Fitting a minibinder to a Uma2 family endonuclease

A protein surface that mixes greasy side chains, charges and exposed backbone poses a chemical problem: a partner must cover the nonpolar parts without stranding polar groups away from water. This site, on a Uma2 family endonuclease from Pseudomonadota, has all of these, spread across a helix and the neighboring strands and loops.

Target sequence: MSEAGQLPKRAVLLDGEIYDMPEDGERHINHAMRIAANIIRAIDAEKYFVGVQTTLRLSKHNAPSPDIYVLADGPPQGIVPAERILLVVEVADTSLNDDLTDSASRYARHAVRDYWVVDVNARAIVIHRTPHDGAYQSIARVEASQIAQALLIPDLAIALDHVVPEA

Starting minibinder, 87 residues: SAQKADLEALFKELDKKIAELDKVNKKEAAVYRGLKKNLTYDFSNYLAADKEEQNTLYPPNSKKLIVVIGLTKEAYAKSKAELAAAS

Computed backbone of the complex, before any changes:
Amino acid sequence: MSEAGQLPKRAVLLDGEIYDMPEDGERHINHAMRIAANIIRAIDAEKYFVGVQTTLRLSKHNAPSPDIYVLADGPPQGIVPAERILLVVEVADTSLNDDLTDSASRYARHAVRDYWVVDVNARAIVIHRTPHDGAYQSIARVEASQIAQALLIPDLAIALDHVVPEA
Amino acid sequence: SAQKADLEALFKELDKKIAELDKVNKKEAAVYRGLKKNLTYDFSNYLAADKEEQNTLYPPNSKKLIVVIGLTKEAYAKSKAELAAAS
């Protein structure tokens, strides 16, 4: 695994199966880090934990590594109950279909109340809310020039055009 | 390893850039200090592993560090320009 130049990234556990995470491209990393910095700027770091591409264990059989997540009351320890999870953000460059299907179902099954998919190519945020029976009942698209307001973090609102301006 | 040395150099450069930013914009420096905390998690796991484990571990991605250094430099330039305009 750590042979000659290509090293695997941290593994994730999805519905009981272990997957190696592929390396991110530069565009994906740029979007994710700019969004993460904006979130950290907007919130009280004393009260919240901002996870950046690190494990979020949702249950015994599910431990994804979201691009960004925000927790109430500090860093994750073991299985993180849904009431602590204030926001999950996935940045979709090449993973859009999975982020809108399998991952969305997984987060809904774990009662994640505010789930954002940032579509890098179309420059929009797809906001998923109201999880029920493994699906989100509210799905809305916010264009890059519009403000996306976090459901559970009053001071967090972003517009992609401001956070990740086009070159 | 050479990859470990490269990562250590990148973290050192990030620390330097955050310190420079802190001189002109403490709020923004705190933002990048917070972001560094998450990047340090990956690096800390790599450093904490024994030698055999390091050969199989998934080291931190240097691309993330390079991007964050760039963002910190961007924030410094913006902050410095704002101070110059206010004087």

All structures and binding outcomes here are computed predictions, untested by experiment.

At the start, the binder's second helix lays Val31, Tyr32 and Leu35 against the target helix around Ala37 and Ile40. Its third helix covers target Ile29 and Met33. Each round makes substitutions in the best design so far.

Round 1 tries Val31→Tyr + Val67→Phe, and the variant's affinity is estimated to be far lower than that of the starting design. Val31 sits against target Ala37, Ile40 and Arg41, and Val67 against target Ile29 and Met33. The variant cannot be placed reliably on the target. Aromatic rings may be too bulky between these helices, though neither substitution is tested alone. Both valines stay.

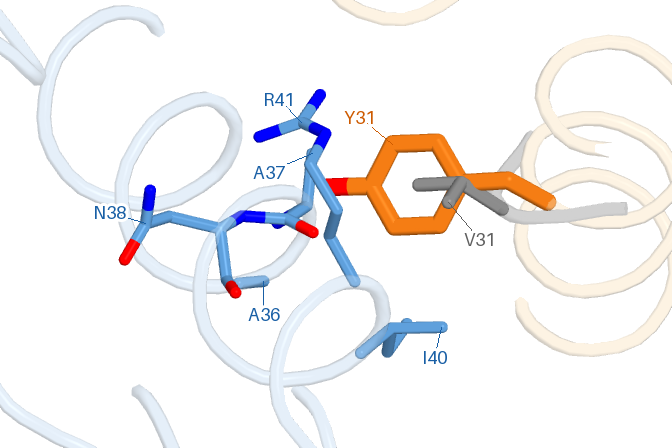
Val31→Tyr overlaid on the earlier pose, with the old side chain gray, the new one orange, and target residues, including Ala37, Ile40 and Arg41, blue. In every panel, a dashed line is a polar contact in that particular model; the text goes by what most predictions agree on, which may be fewer bonds.

With Tyr32→Lys + Tyr41→Ala in round 2, the binder's predicted hold loosens sharply. These second-helix tyrosines rest on target Ala37 and Thr54, respectively. Removing both rings plausibly costs packing, but no dependable complex emerges to show the new contacts, and the pair is dropped.

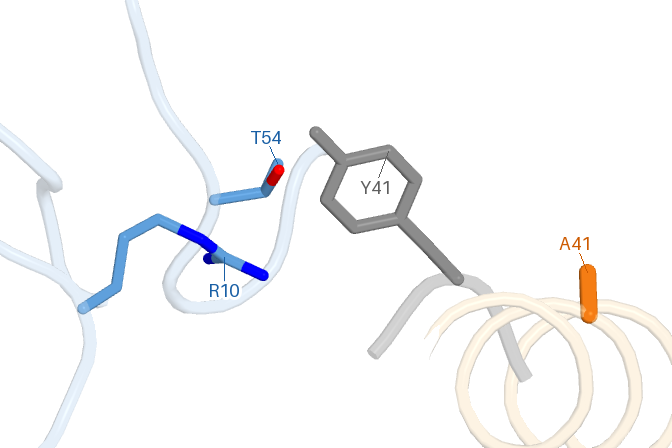
Tyr41→Ala overlaid on the earlier pose, beside target Arg10 and Thr54.

Introduced in round 3, Asn38→His + Leu71→Val is a large setback for modelled binding. Binder Asn38, on the second helix, hydrogen-bonds to the backbone of target Val50, while Leu71, on the third, lies over target Met33 and Arg34. Valine may lack leucine's reach, but the variant's position is uncertain and either change could be responsible. The starting design remains in place.

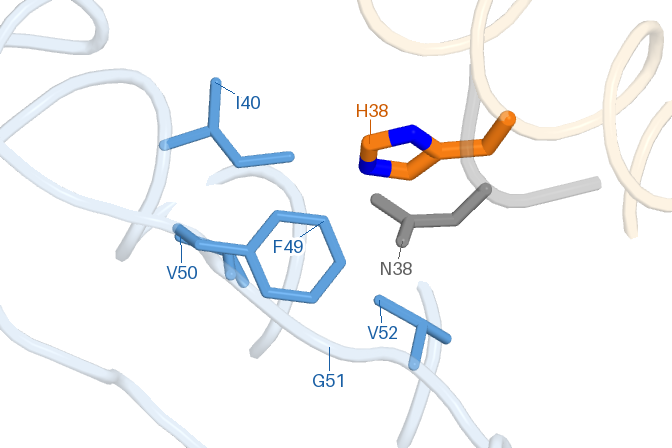
Asn38→His overlaid on the earlier pose, near target Val50, Gly51 and Val52.

In round 4, introducing Tyr41→Phe + Thr56→Lys increases predicted affinity. Without its hydroxyl, the ring at 41 trades target Thr54 for Pro75, a suitable nonpolar partner, and binder Asn38 gains contact with target Gly51. On the third helix, Lys56 only grazes target Gln6, where threonine had no lasting partner. The credit cannot be divided, and both substitutions are carried forward.

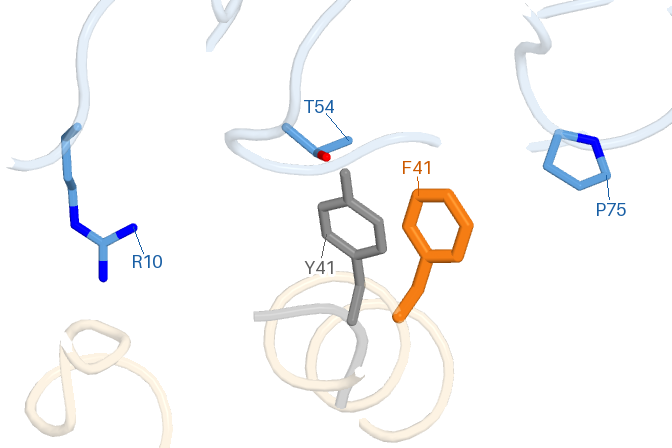
Tyr41→Phe with target Arg10, Thr54 and Pro75.

Once round 5 puts Asp42→Phe + Lys56→Thr in the sequence, affinity is expected to be far lower. Asp42, on the second helix, forms a salt bridge with target Arg10. Phenylalanine cannot, and leans on target Thr54 instead, while Thr56 has no stable contact and the binder sits differently. The lost charge pair may contribute. Neither change is kept.

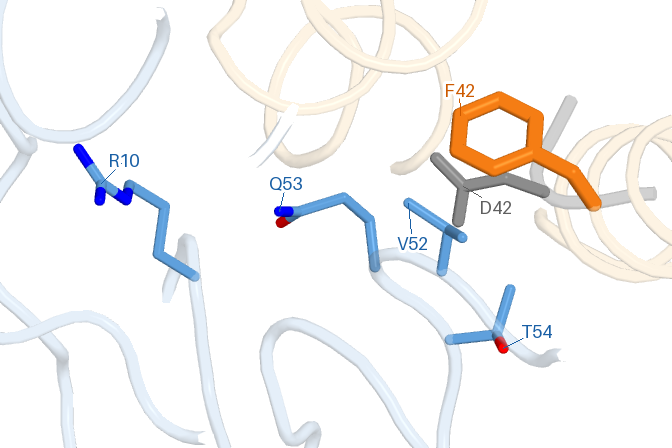
Asp42→Phe with target Arg10, Val52, Gln53 and Thr54.

The Lys63→His + Glu74→Ala variant of round 6 has an estimated affinity far below that of the best design so far. On the third helix, Lys63 lies against target Ile29 and Glu74 pairs with target Arg34. Losing the long lysine chain, the salt bridge or both could explain why no convincing bound arrangement appears. The variant is set aside.

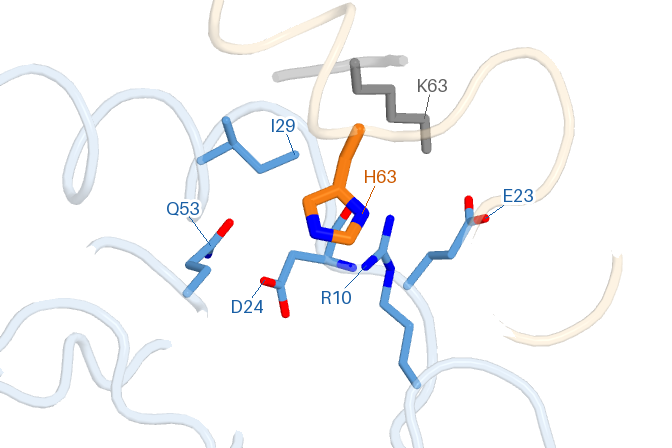
Lys63→His overlaid on the earlier pose, near target Glu23, Ile29 and Gln53.

With Asp42→Glu alone in round 7, the modelled hold loosens greatly. Glutamate retains the charge that pairs with target Arg10, yet the binder finds no reliable placement. Charge alone therefore seems insufficient. Both glutamate and phenylalanine are larger than aspartate, suggesting that a short side chain matters here. Asp42 stays.

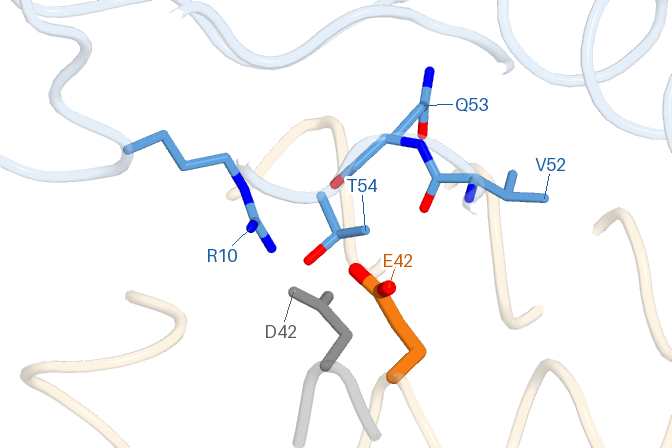
Asp42→Glu overlaid on the earlier pose, near target Arg10 and Thr54.

In round 8, Pro60→Ala is an improvement for predicted binding. Pro60, on the third helix, has no persistent target contact, and alanine merely brushes target Glu23, but the binder shifts. Its Asn38 gives up the target Val50 backbone and hydrogen-bonds to target Thr54, and its Phe41 gains target Thr54 and Pro76. Binder Tyr32 and Tyr58 lose their packing on target Ala37 and Pro8. Proline constrains the backbone, so removing it may let the helices settle differently. Ala60 is carried forward.

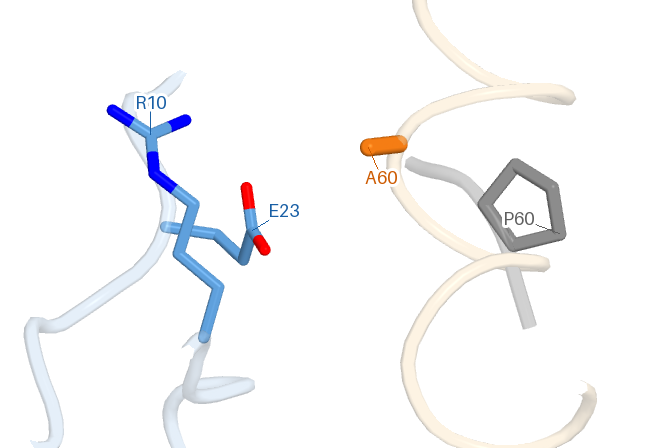
Pro60→Ala with target Arg10 and Glu23.

Introducing Val31→Leu + Lys37→Asn in round 9 greatly decreases computed affinity. Leu31 keeps target Ala37 and Arg41 but loses Ile40. Lys37, on the second helix, hydrogen-bonds to the backbone of target Ala45 and Tyr48, whereas the shorter asparagine finds no regular partner. Binder Leu35, Asn38 and Phe41 also lose contacts, suggesting a disturbance along the helix. The pair is discarded.

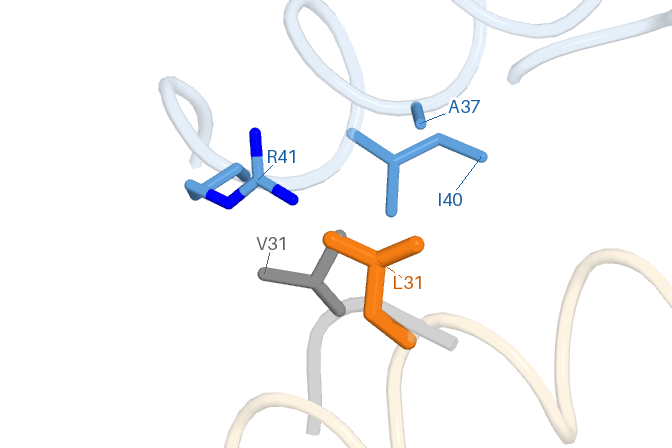
Val31→Leu with target Ala37, Ile40 and Arg41.

Once Ala60→Pro + Lys73→Ile is in place in round 10, affinity is predicted to be much lower. Ala60 only skims target Glu23, Lys73 on the same helix has no consistent contact, and the variant yields no trustworthy complex, so contacts explain little. Restoring proline plausibly undoes the gain of round 8, though Ile73 may also hurt. Neither is adopted.

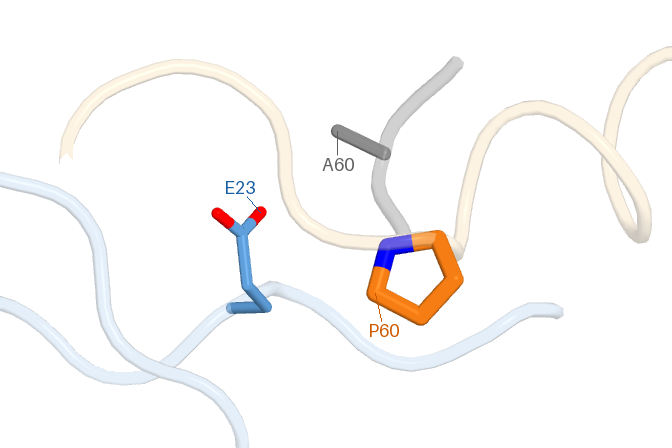
Ala60→Pro overlaid on the earlier pose, beside target Glu23.

Round 11 tries Lys37→Tyr + Asn38→His, with affinity estimated to be close to that of the best design so far. Tyr37 loses lysine's backbone hydrogen bonds. His38 bonds to the target Val50 backbone, replacing asparagine's bonds to target Val52 and Thr54. New contacts with target Lys9, Arg10 and Ala37 may offset packing lost by binder Leu35 and Phe41. Histidine, also tried in round 3, is thus tolerated in this setting, but the pair is not kept.

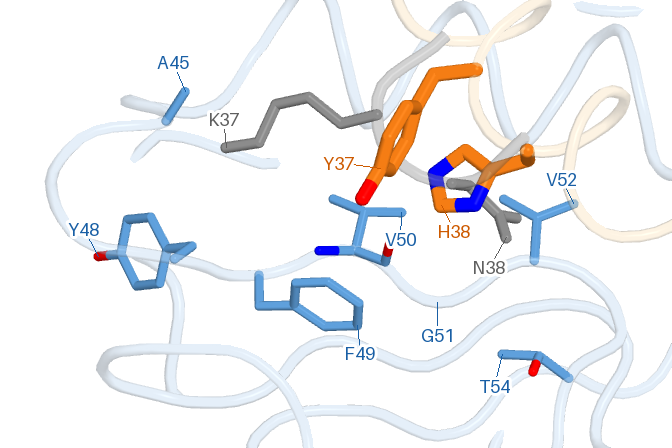
Lys37→Tyr + Asn38→His with target Ala45, Tyr48, Val50, Val52 and Thr54.

With Leu35→Met + Val67→His in round 12, the predicted hold becomes far looser. Met35 keeps leucine's contacts with target Ala36, Ala37 and Ile40 and adds Met33. His67 hydrogen-bonds to target Glu26 but leaves Asn30 and Met33, which valine covers. Binder Val31 also loses target Ile40, and binder Asn38 changes hydrogen-bond partners. The new contacts apparently fail to repay the disrupted fit, so Leu35 and Val67 stay.

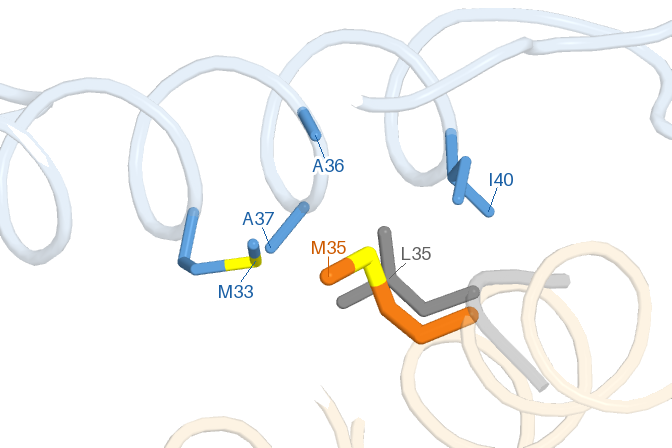
Leu35→Met with target Met33, Ala36, Ala37 and Ile40.

Introduced alone in round 13, Lys56→Thr is roughly neutral for computed binding. Lysine makes only glancing contact with target Lys9 and Glu23, while threonine rests on target Arg10. This points toward Phe41 as the cause in round 4 and Phe42 in round 5, although the binder has since shifted. Lys56 is retained.

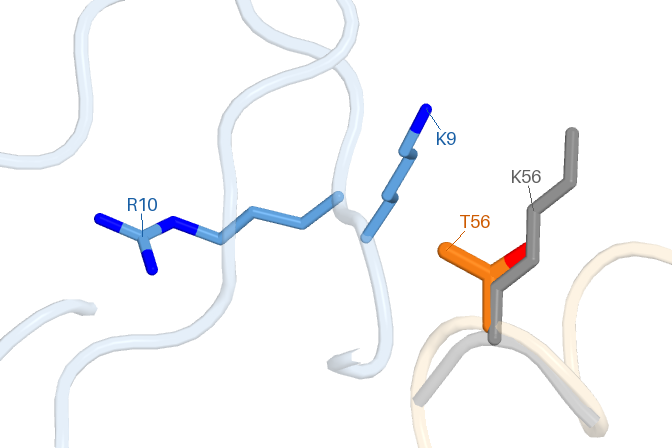
Lys56→Thr with target Lys9 and Arg10.

In round 14, introducing Tyr32→Met + Asn38→Ser increases modelled affinity. Tyr32 by now scarcely reaches target Ala37 and Arg41, and Met32 makes no lasting contact. Ser38 loses the bond to target Thr54 but still lies on target Gly51 and hydrogen-bonds to the Val52 backbone, while binder Lys37 gains target Phe49. A smaller polar residue may fit the strand more comfortably, though Met32 could contribute. Both are carried forward.

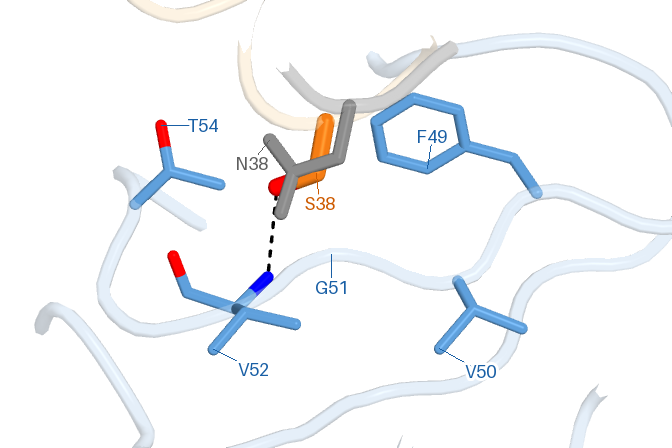
Asn38→Ser with target Phe49, Gly51, Val52 and Thr54.

Once round 15 brings in Phe41→Tyr, affinity is expected to be about unchanged. Either ring contacts target Phe49, Thr54, Pro75 and Pro76. Tyrosine adds a hydrogen bond to the target Thr55 backbone, which may only repay the cost of taking its hydroxyl out of water. Phe41 stays.

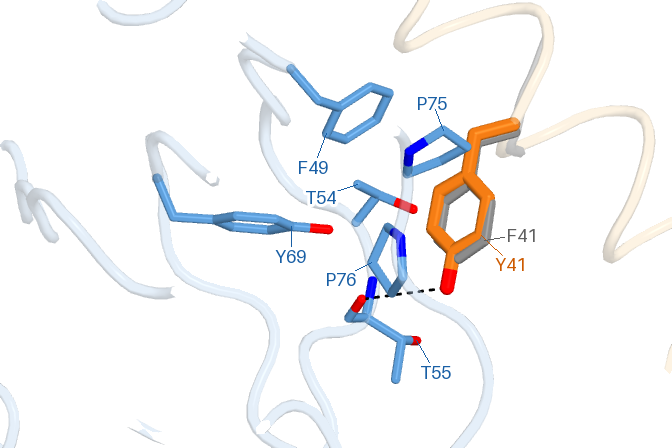
Phe41→Tyr with target Phe49, Thr54, Thr55, Pro75 and Pro76.

The Phe41→Val variant of round 16 has an estimated affinity near that of the best design so far. Valine keeps target Phe49 and Pro76 while losing Thr54 and Pro75, so partial nonpolar coverage seems sufficient here. The substitution is not carried forward.

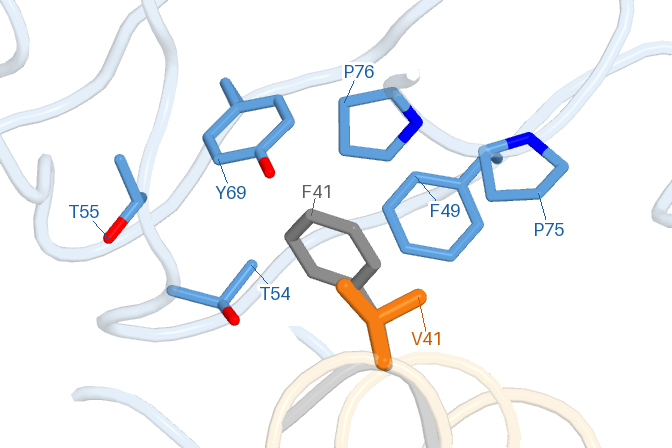
Phe41→Val with target Phe49, Thr54, Pro75 and Pro76.

With Val67→Ile in round 17, the predicted hold is essentially unchanged. Isoleucine exchanges target Asn30 for Glu26 and still covers Ile29 and Met33. Branched and nonpolar like valine, it probably preserves the packing that matters. Val67 remains.

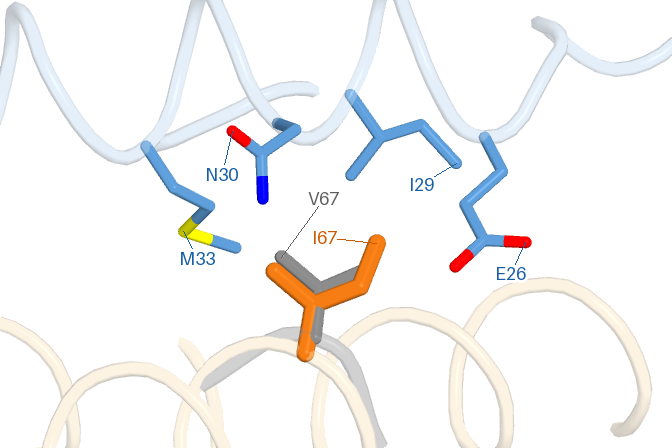
Val67→Ile with target Glu26, Ile29, Asn30 and Met33.

The best design overall comes from round 14 and is predicted to bind far better than the start, with a confidently modelled interface. It carries Tyr32→Met + Asn38→Ser + Tyr41→Phe + Thr56→Lys + Pro60→Ala.

Final sequence: SAQKADLEALFKELDKKIAELDKVNKKEAAVMRGLKKSLTFDFSNYLAADKEEQNKLYPANSKKLIVVIGLTKEAYAKSKAELAAAS

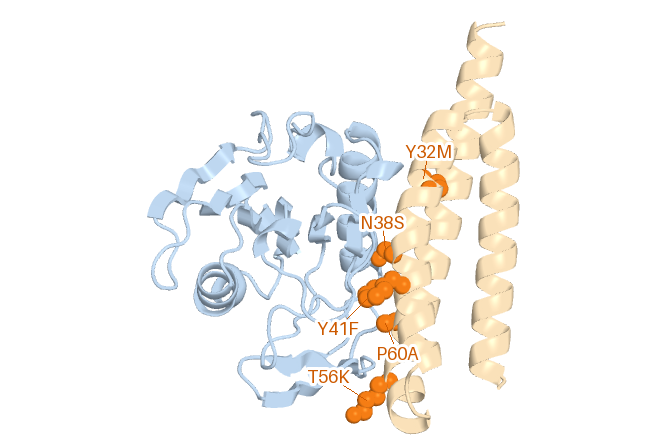
The final complex, with the target pale blue, the binder pale orange and side chains that differ from the start as orange spheres.

Against this target, the predictions favor an aliphatic core: binder Val31 and Leu35 over target Ala37 and Ile40, and binder Val67, Val68 and Leu71 around target Met33, with isoleucine also acceptable at 67. Binder Glu28 and Glu74 flank that core with salt bridges to target Arg41 and Arg34, while binder Lys63 and Lys64 cover target Ile29.

Along the target strand and loops, they favor a hydrogen-bonding residue such as serine at binder position 38, nonpolar surface from phenylalanine, tyrosine or valine at 41, and the short aspartate at 42, which ends up bonded to target Thr54. Binder Lys37 and Lys64 supply further hydrogen bonds to target backbone.

The clearest things to avoid are proline at 60 and glutamate at 42. On the weaker evidence of paired substitutions, the predictions also disfavor larger residues at 31, rings at 67, and trimming Leu71 or Glu74.